# An antibody Fv against a bacterial DUF4157 domain

A largely helical surface that mixes hydrocarbon, aromatic rings and charge poses a double problem: a binder must cover the nonpolar patches while leaving the polar groups satisfied. Here that surface belongs to a bacterial DUF4157 domain-containing protein. All structures and binding effects below come from computation, not experiment.

Target: MEITHDFPPNFTEIEDAFGSIPITIVFTYGDIIYAPGHGDISEHLMIHEKIHSEQQGNDPEDWWKRYLTESDFRLKQEVEAYYAQYSSFKRAHRDKNLQIRYLYQIAADLSSTIYGSIVTHREAMNLITQGKRR

Starting Fv: VH: EVKLVESGGGLVKPGGSLKLSCAASGFTLKDYHMSWVRQTADKRLEWVASILPYGDQLYSGSVKGRFTISRDIARNILYLQMSSLRSEDTAMYYCAREGFVMPNFEHWGQGTLVTVSS VL: DVVVTQTPLSLPVSLGDQASISCRSSEVVWFGYGYNNLEWYLQKPGQSPKLLIYKASNRHPGVPDRFSGSGSGTDFTLKISRVEAEDLGVYYCFDVQSSEPKFGGGTKLEIK

Predicted complex (target, then binder):
Amino acid sequence: MEITHDFPPNFTEIEDAFGSIPITIVFTYGDIIYAPGHGDISEHLMIHEKIHSEQQGNDPEDWWKRYLTESDFRLKQEVEAYYAQYSSFKRAHRDKNLQIRYLYQIAADLSSTIYGSIVTHREAMNLITQGKRR
Amino acid sequence: EVKLVESGGGLVKPGGSLKLSCAASGFTLKDYHMSWVRQTADKRLEWVASILPYGDQLYSGSVKGRFTISRDIARNILYLQMSSLRSEDTAMYYCAREGFVMPNFEHWGQGTLVTVSS
Amino acid sequence: DVVVTQTPLSLPVSLGDQASISCRSSEVVWFGYGYNNLEWYLQKPGQSPKLLIYKASNRHPGVPDRFSGSGSGTDFTLKISRVEAEDLGVYYCFDVQSSEPKFGGGTKLEIK
């Protein structure tokens, strides 16, 4: 996937839906990752964003419209992406101390106001390890 | 106001055991990542162990199998049970509170000295 | 094992000088969405360590803006633009993202 430091094409719609966005947040629109914060993107975050690119398919505009307005859709998309991200991390890092600390961190992201606070931190940890709501 | 007060340090012979306590006040201990960090006489700092909010226990390689981190949630006390002590375990032991998700030690106690000597 | 090396071990300064402390990790330091999960602590004589900088460059609340952190990957720097008396003590960097979190060996900032 290509990485750019521009804002995504739909950034105005994202801001309208979610308010002020930290500069460190990355976005996927189609096959491009938009990283206005200029930070390096880890291998595991690349996998997360690749899942969003695959979810969007040929219609990133429709995916984003649902993502911004439907909280259950947003949760399902993010759980699939975080599951892939965490699985990739665990393959690269066999140390269990590091794995559990990483899980706490990404679960805090999933349970944060950035996604609308739709799950608790503990629910997020369970969802990320199981991969989908079951 | 966050306060952490360690106790239970002392002189012990190699192979011995010792249990450290850290009394926490101003916050609910179970809601935070809690850690033990030690400082040797040469001023080196070493992470020792952590207990996470949901009870996961993490240990450095140097103490794994010999030390046990635990807590009494009702009394708001963190513990470090040390066994099979070695001279290299001689240090000032600090109790530290991390952020909820970030392993940054925002608050430290004053420490309790453990001396392992023949 | 990750090795975290600080230089210099001792840094004598005059008050008002600029000071610079280097931290090098044997492996790339990373955290979460990016890299650079490295912290800086100050331990004043007779006190416990205190957090100054997290994620390489972010000042902890209450830390004066004369402290700045920078760097990425394996090489990190703490700078003090104008050293004051309350800045004296031992500085530690801390790599939190290794398989076992590691402190640097410390740098003593002291008066010439």
């Amino acid at each position: 996937m290509e990485i750019t430091h521009d804002f995504p094409p739909n950034f105005t719609e994202i801001e309208d839906a979610f308010g002020s966005i930290p500069i460190t947040i990355v976005f996927t629109y189609g096959d491009i990752i938009y990283a206005p914060g200029h930070g390096d993107i880890s291998e595991h975050l690349m996998i997360h964003e690749k899942i969003h690119s695959e979810q969007q398919g040929n219609d990133p505009e429709d995916w984003w419209k649902r993502y911004l307005t439907e909280s259950d859709f947003r949760l399902k998309q993010e759980v699939e992406a975080y599951y892939a991200q965490y699985s990739s991390f665990k393959r690269a890092h066999r140390d269990k101390n590091l794995q559990i600390r990483y899980l706490y961190q990404i679960a805090a992201d999933l349970s944060s106001t950035i996604y609308g606070s739709i799950v608790t931190h503990r629910e997020a940890m369970n969802l990320i390890t199981q991969g989908k709501r079951r | 106001e966050v306060k952490l007060v360690e106790s239970g340090g002392g002189l012990v012979k190699p192979g011995g055991s010792l249990k450290l306590s850290c009394a926490a006040s101003g916050f609910t201990l179970k809601d935070y990542h809690m850690s033990w960090v030690r400082q040797t006489a040469d001023k080196r700092l070493e992470w020792v162990a952590s207990i996470l909010p949901y009870g996961d226990q993490l240990y450095s390689g140097s103490v794994k199998g010999r030390f046990t981190i635990s807590r009494d949630i009702a009394r708001n006390i963190l513990y470090l049970q040390m066994s099979s002590l070695r001279s290299e375990d001689t240090a000032m032991y600090y109790c530290a509170r991390e952020g909820f998700v970030m392993p940054n030690f925002e608050h430290w106690g004053q420490g309790t000295l453990v001396t392992v000597s023949s | 094992d990750v090795v975290v090396t600080q230089t210099p071990l001792s840094l004598p300064v005059s008050l008002g000088d600029q000071a610079s402390i280097s931290c090098r990790s044997s492996e790339v330091v990373w955290f979460g969405y990016g890299y650079n999960n490295l912290e800086w602590y100050l331990q004043k004589p007779g006190q416990s360590p205190k957090l100054l900088i997290y994620k390489a460059s972010n000042r902890h609340p209450g830390v004066p803006d004369r402290f700045s952190g920078s760097g990425s990957g394996t090489d990190f720097t703490l700078k003090i633009s104008r050293v004051e008396a309350e800045d004296l003590g031992v500085y530690y960097c801390f790599d939190v993202q290794s398989s076992e979190p590691k402190f640097g060996g410390g740098t003593k900032l002291e008066i010439k």

HC and LC denote the heavy and light chains, each numbered sequentially. Initially, HC CDR-H2 lies against target Asn97, Ile100, Arg101, Tyr104 and the helix bearing His121, while the LC loops reach Asp40, Asp95, Gln105 and Asp109. Each step is compared with the working design, the best so far.

## 1. LC p.Trp30Gln + LC p.Ser98Met

The pair leaves predicted stability essentially unchanged. Neither tryptophan nor glutamine at LC position 30 engages the target steadily, and methionine, like serine, only grazes target Leu98. LC Tyr33 loses its hydrogen bond to target Asp109 without evident cost.

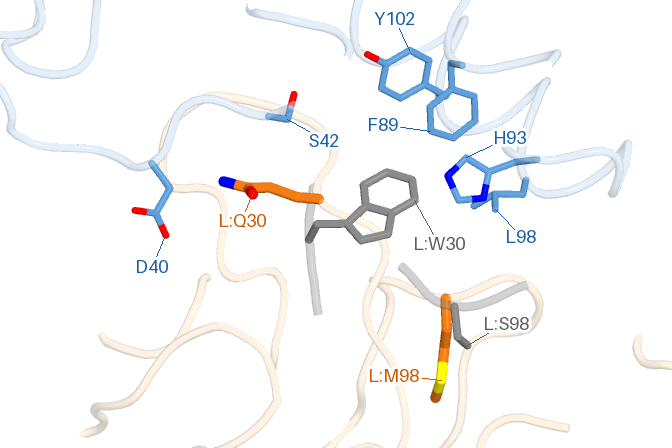
LC p.Trp30Gln + LC p.Ser98Met near target Phe89, His93 and Leu98, with old side chains gray, new ones orange and target residues blue. Here and below, any dashes link polar atoms that lie close in one sampled model; the description keeps to bonds found in a majority of the models.

## 2. HC p.Tyr54Lys + HC p.Leu58Glu

These replacements are predicted to destabilize the complex severely. HC Tyr54 originally lies against target Tyr104, His121, Arg122 and Met125, and HC Leu58 against Asn97, Ile100 and Arg101. Charges probably substitute poorly for this packing, but the variant has no reliable pose to inspect.

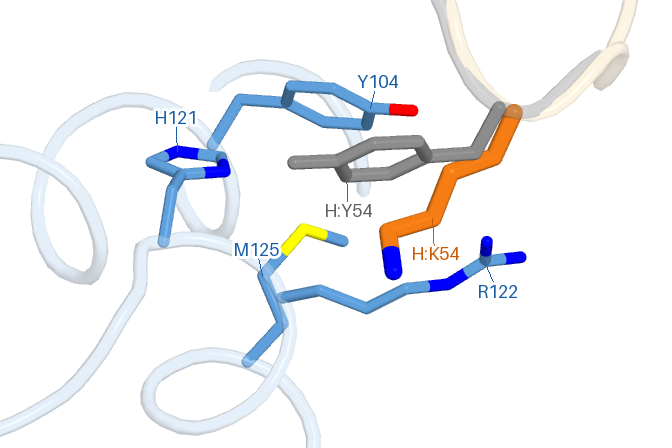
HC p.Tyr54Lys, overlaid on the earlier pose, with target Tyr104, His121, Arg122 and Met125.

## 3. LC p.Trp30Tyr

No appreciable change in stability is predicted. The smaller ring, like the indole, finds no lasting partner from this CDR-L1 position.

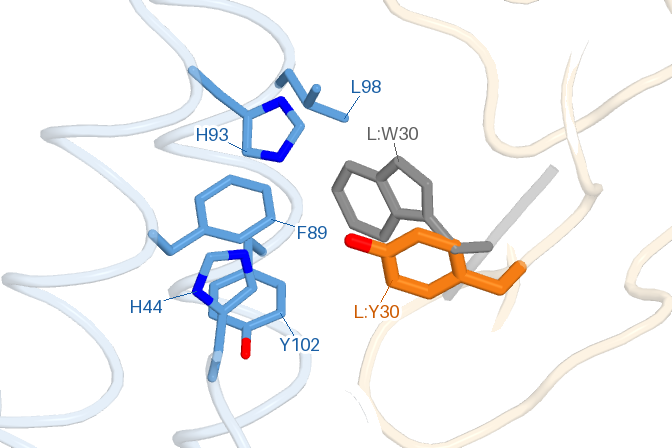
LC p.Trp30Tyr with target His44, Phe89, His93, Leu98 and Tyr102.

## 4. HC p.Ser50His + HC p.Leu52Tyr

Strong destabilization is predicted. In the working design, HC Ser50 hydrogen-bonds to target Arg101, and HC Leu52 rests on Ile100 and Tyr104. The larger rings may crowd this region, although the variant's pose is too uncertain to tell.

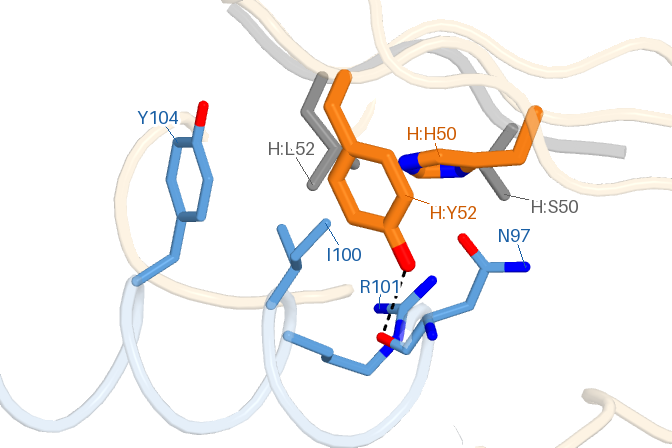
HC p.Ser50His + HC p.Leu52Tyr with target Asn97, Ile100, Arg101 and Tyr104.

## 5. LC p.Phe31Gly + LC p.Ser99Asp

Together these are predicted to destabilize the complex. Glycine gives up the phenyl ring's packing on target Gln105. Aspartate keeps serine's contact with target Asp95 and adds a backbone hydrogen bond to Asn97, but brings negative charges together. Either lost packing or repulsion could be responsible.

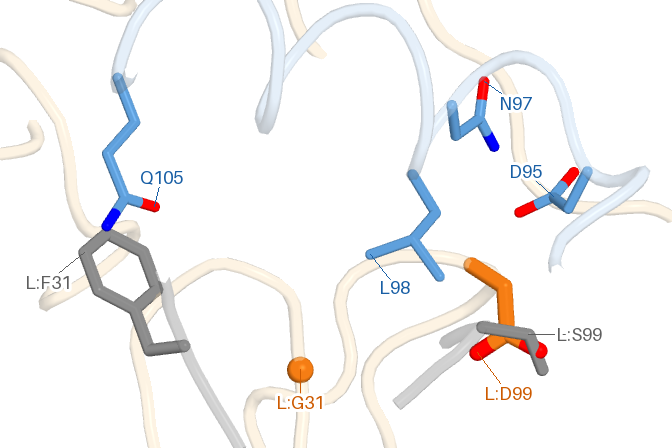
LC p.Phe31Gly + LC p.Ser99Asp with target Asp95, Asn97, Leu98 and Gln105.

## 6. HC p.Glu98Asp

Predicted stability holds about level. The shorter acid in CDR-H3 loses glutamate's salt bridge to target Arg101, and the bond from LC Tyr33 to target Asp109 also lapses. The salt bridge may contribute little, since pairing charges also costs them hydration.

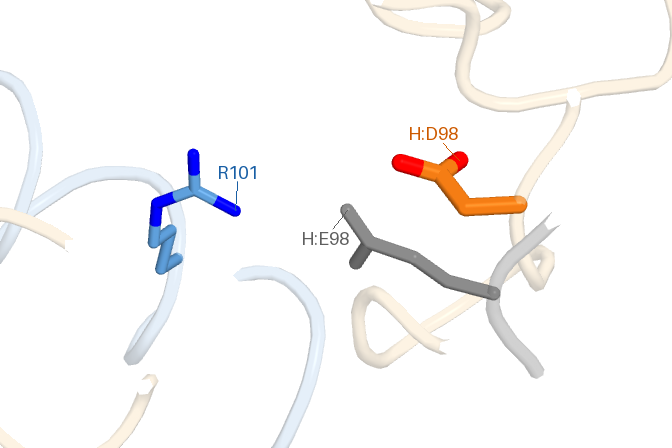
HC p.Glu98Asp with target Arg101.

## 7. LC p.Trp30Glu

The replacement is predicted to be neutral. Glutamate brushes target Ser42 and His44, where tryptophan has no steady contact, and its charge probably stays solvated.

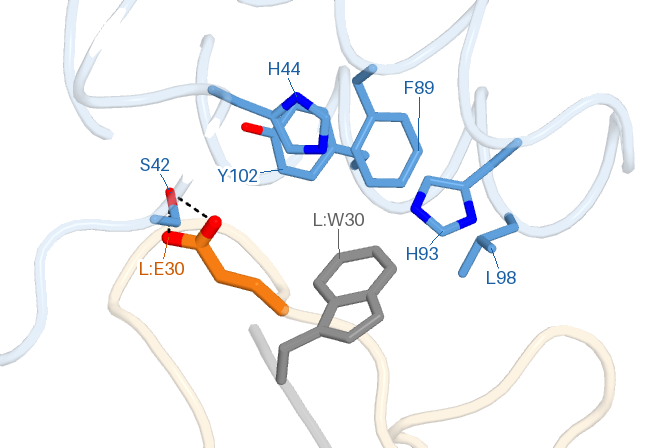
LC p.Trp30Glu with target Ser42, His44, Phe89, His93 and Leu98.

## 8. LC p.Tyr33Ile

The modelled complex is about as stable as before. Isoleucine abandons both the packing and the hydrogen bond of this CDR-L1 tyrosine with target Asp109, suggesting that both are dispensable.

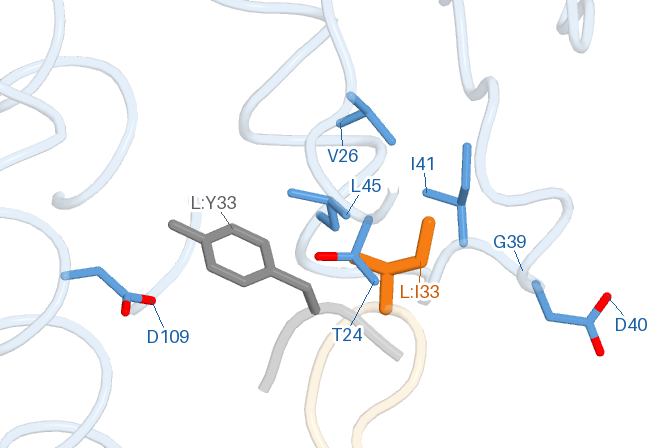
LC p.Tyr33Ile with target Thr24, Val26, Asp40, Leu45 and Asp109.

## 9. LC p.Ser99Val

Valine is predicted to destabilize the complex. It still touches target Asp95, but a branched hydrocarbon may suit that carboxylate less well than a hydroxyl does. Elsewhere, HC Tyr54 loses its packing on target His121, and LC Tyr33 its bond to Asp109.

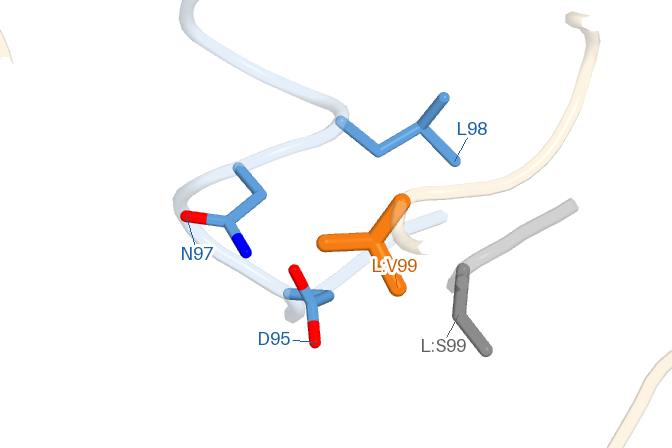
LC p.Ser99Val with target Asp95, Asn97 and Leu98.

## 10. LC p.Pro101Leu

Leucine is predicted to stabilize the complex, and this variant becomes the working design. The CDR-L3 proline has no persistent target contact, and leucine only skims target Arg101. So light a touch hardly explains the gain; releasing proline's backbone constraint may let the loop settle.

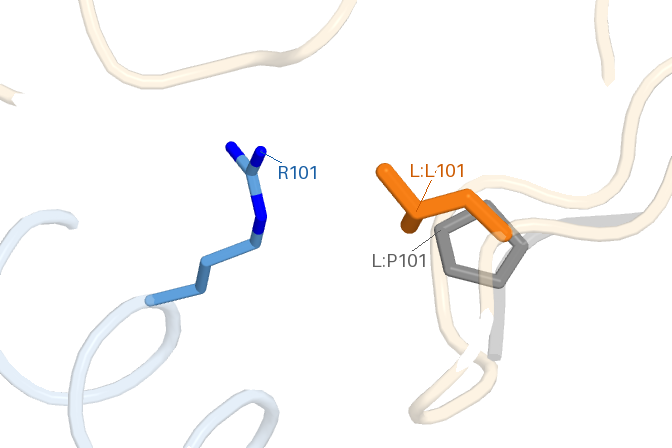
LC p.Pro101Leu with target Arg101.

## 11. HC p.Leu58Val

The prediction is a destabilized complex. Leucine spans target Asn97, Ile100 and Arg101, whereas valine reaches only Asn97. Both are hydrophobic, so this isolated replacement points to a need for length.

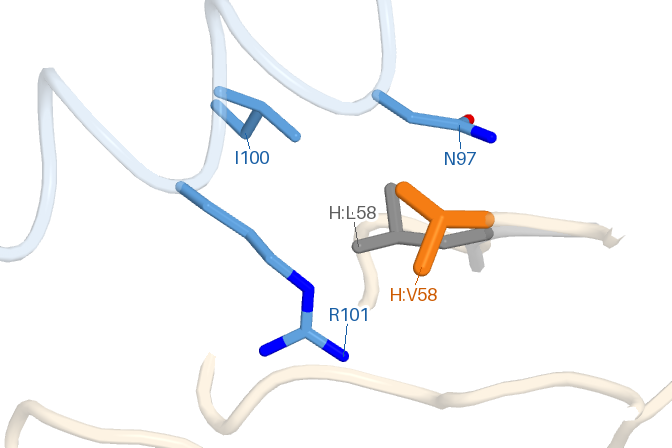
HC p.Leu58Val with target Asn97, Ile100 and Arg101.

## 12. HC p.Ser50His + HC p.Tyr59Phe

This combination is predicted to destabilize the complex greatly. Phenylalanine preserves the backbone hydrogen bond to target Asn97, but histidine forfeits serine's bond to Arg101. Target Arg101 also loses HC Leu58 and HC Glu98, and HC Tyr54 loses its backbone bond to target Tyr104.

New LC contacts with target Ile25, His93 and Gln105 do not compensate. Histidine, shared with step 4, is the likelier cause, though it is never tested alone.

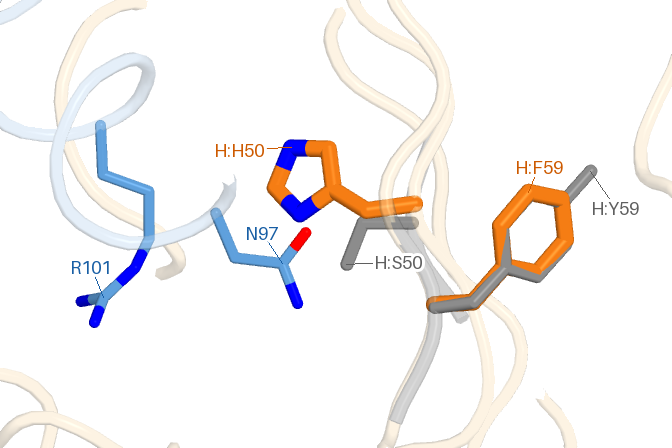
HC p.Ser50His + HC p.Tyr59Phe with target Asn97 and Arg101.

## 13. HC p.Pro53Ile + LC p.Trp30Tyr

The pair is predicted to stabilize the complex and joins LC Leu101 in the working design. Isoleucine touches target Tyr104 more lightly than proline does. LC Trp30, by now resting on target Asp40, gives way to a tyrosine against Ser42, while LC Ser99 leaves target Asp95.

These contacts offer no clear explanation. Tyrosine alone is neutral in step 3, but in a different background, so neither replacement can claim the credit.

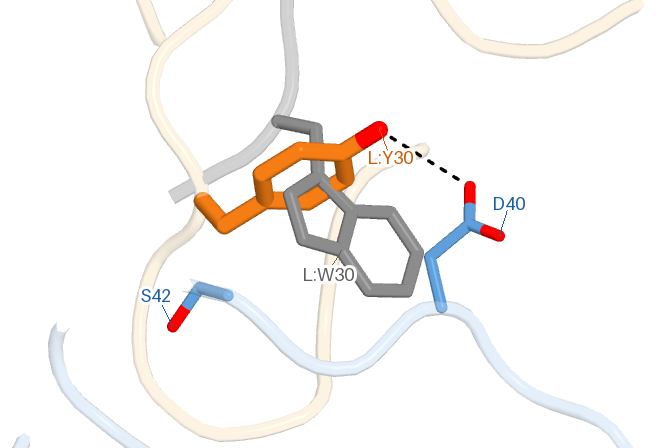
LC p.Trp30Tyr with target Asp40 and Ser42.

## 14. HC p.Tyr54Trp + HC p.Leu58Ile

A large destabilization is predicted. HC Tyr54 hydrogen-bonds to target His121 and the Arg122 backbone, whereas tryptophan keeps only the packing on Met125. Isoleucine, like valine, retains only target Asn97. The pose shifts and HC Val101 leaves target Gln105, suggesting that chemical similarity cannot replace exact shape.

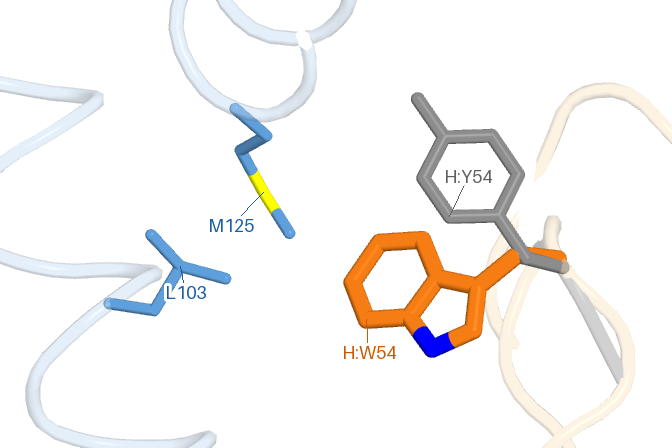
HC p.Tyr54Trp with target Leu103 and Met125, the old binder overlaid on the new pose.

## 15. HC p.Phe105Leu

Little changes in predicted stability. Neither residue at this CDR-H3 position makes sustained contact with the target.

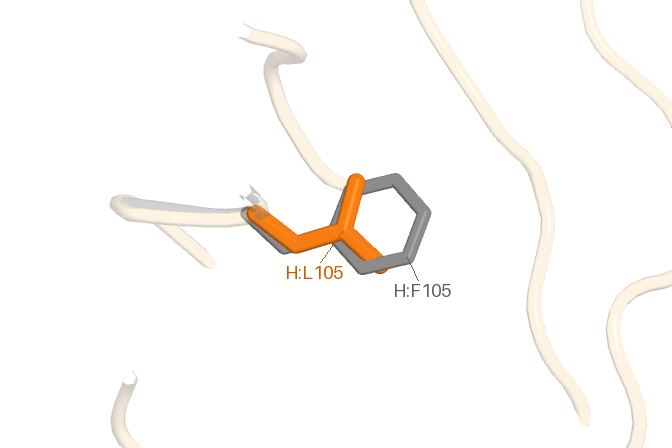
HC p.Phe105Leu, with no target residue near enough to draw.

## 16. HC p.Tyr54Arg + LC p.Tyr33Lys

The pair is predicted to destabilize the complex sharply. Arginine packs on target Tyr104 and Met125 and makes a backbone hydrogen bond to Tyr104, but loses tyrosine's polar contacts and approaches the like-charged Arg122. Lysine trades the current packing of LC Tyr33 on target Leu45 for a salt bridge to Asp109. The pose moves, and the new ion pair apparently cannot offset the losses.

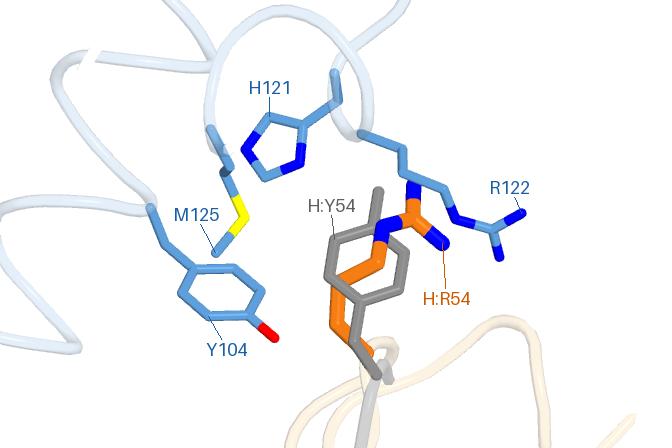
HC p.Tyr54Arg with target Tyr104, His121, Arg122 and Met125.

## 17. LC p.Val29Ile

The predicted effect is negligible. In CDR-L1, valine lies against target Phe89, His93 and Leu98. Isoleucine keeps Phe89 and His93 but loses Leu98, so its extra carbon seems to add nothing.

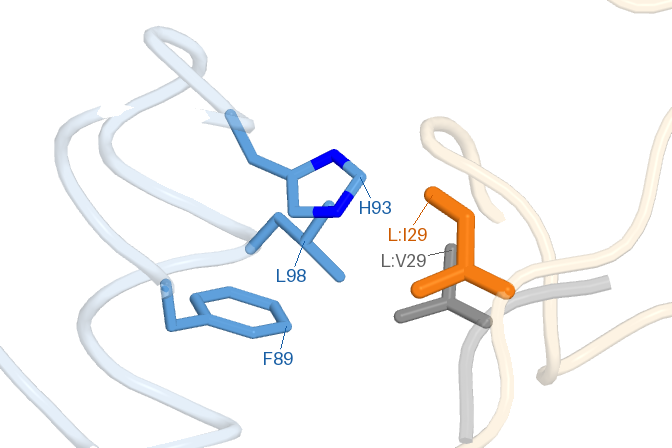
LC p.Val29Ile with target Phe89, His93 and Leu98.

## The resulting design

The best design carries HC p.Pro53Ile + LC p.Trp30Tyr + LC p.Pro101Leu. It is predicted to form a far more stable complex than the starting Fv, with a confidently modelled interface.

Final Fv: VH: EVKLVESGGGLVKPGGSLKLSCAASGFTLKDYHMSWVRQTADKRLEWVASILIYGDQLYSGSVKGRFTISRDIARNILYLQMSSLRSEDTAMYYCAREGFVMPNFEHWGQGTLVTVSS VL: DVVVTQTPLSLPVSLGDQASISCRSSEVVYFGYGYNNLEWYLQKPGQSPKLLIYKASNRHPGVPDRFSGSGSGTDFTLKISRVEAEDLGVYYCFDVQSSELKFGGGTKLEIK

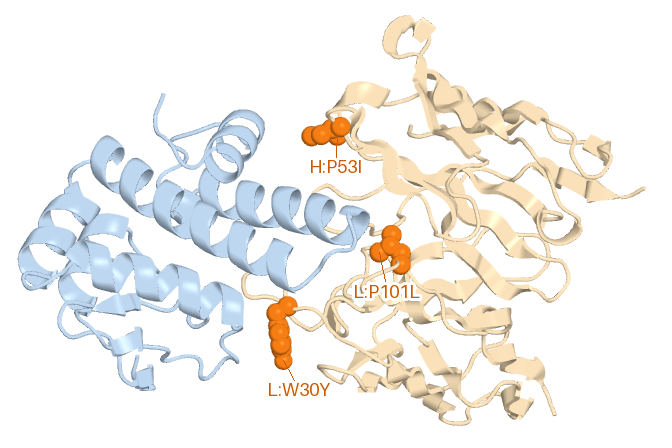
The final complex, with the target pale blue, the binder pale orange and side chains that differ from the start as orange spheres.

## What the target wants

The predictions favor an intact CDR-H2 contact surface. HC Tyr54 supplies a ring for target Tyr104, His121, Arg122 and Met125, together with hydrogen bonds. HC Leu58 supplies the reach to cover target Ile100 and Arg101, and the small HC Ser50 hydrogen-bonds to that arginine. HC His33, Leu52 and Asp56 surround target Tyr104. The evidence is most direct for leucine at HC position 58, the only one of these positions varied alone.

On the LC side, the final model places the aromatic Phe31 against target Leu98, Arg101, Tyr102 and Gln105, with a branched hydrophobic residue at LC position 29 beside target Phe89. The predictions prefer serine at LC position 99, leucine at LC position 101, and HC Ile53 together with LC Tyr30.

They disfavor variants that replace HC Tyr54, shorten HC Leu58, enlarge HC Ser50, strip away the LC Phe31 ring, or set like charges beside target Arg122 or Asp95. The salt bridges seen with target Arg101 and Asp109 appear to matter less than well-fitted packing.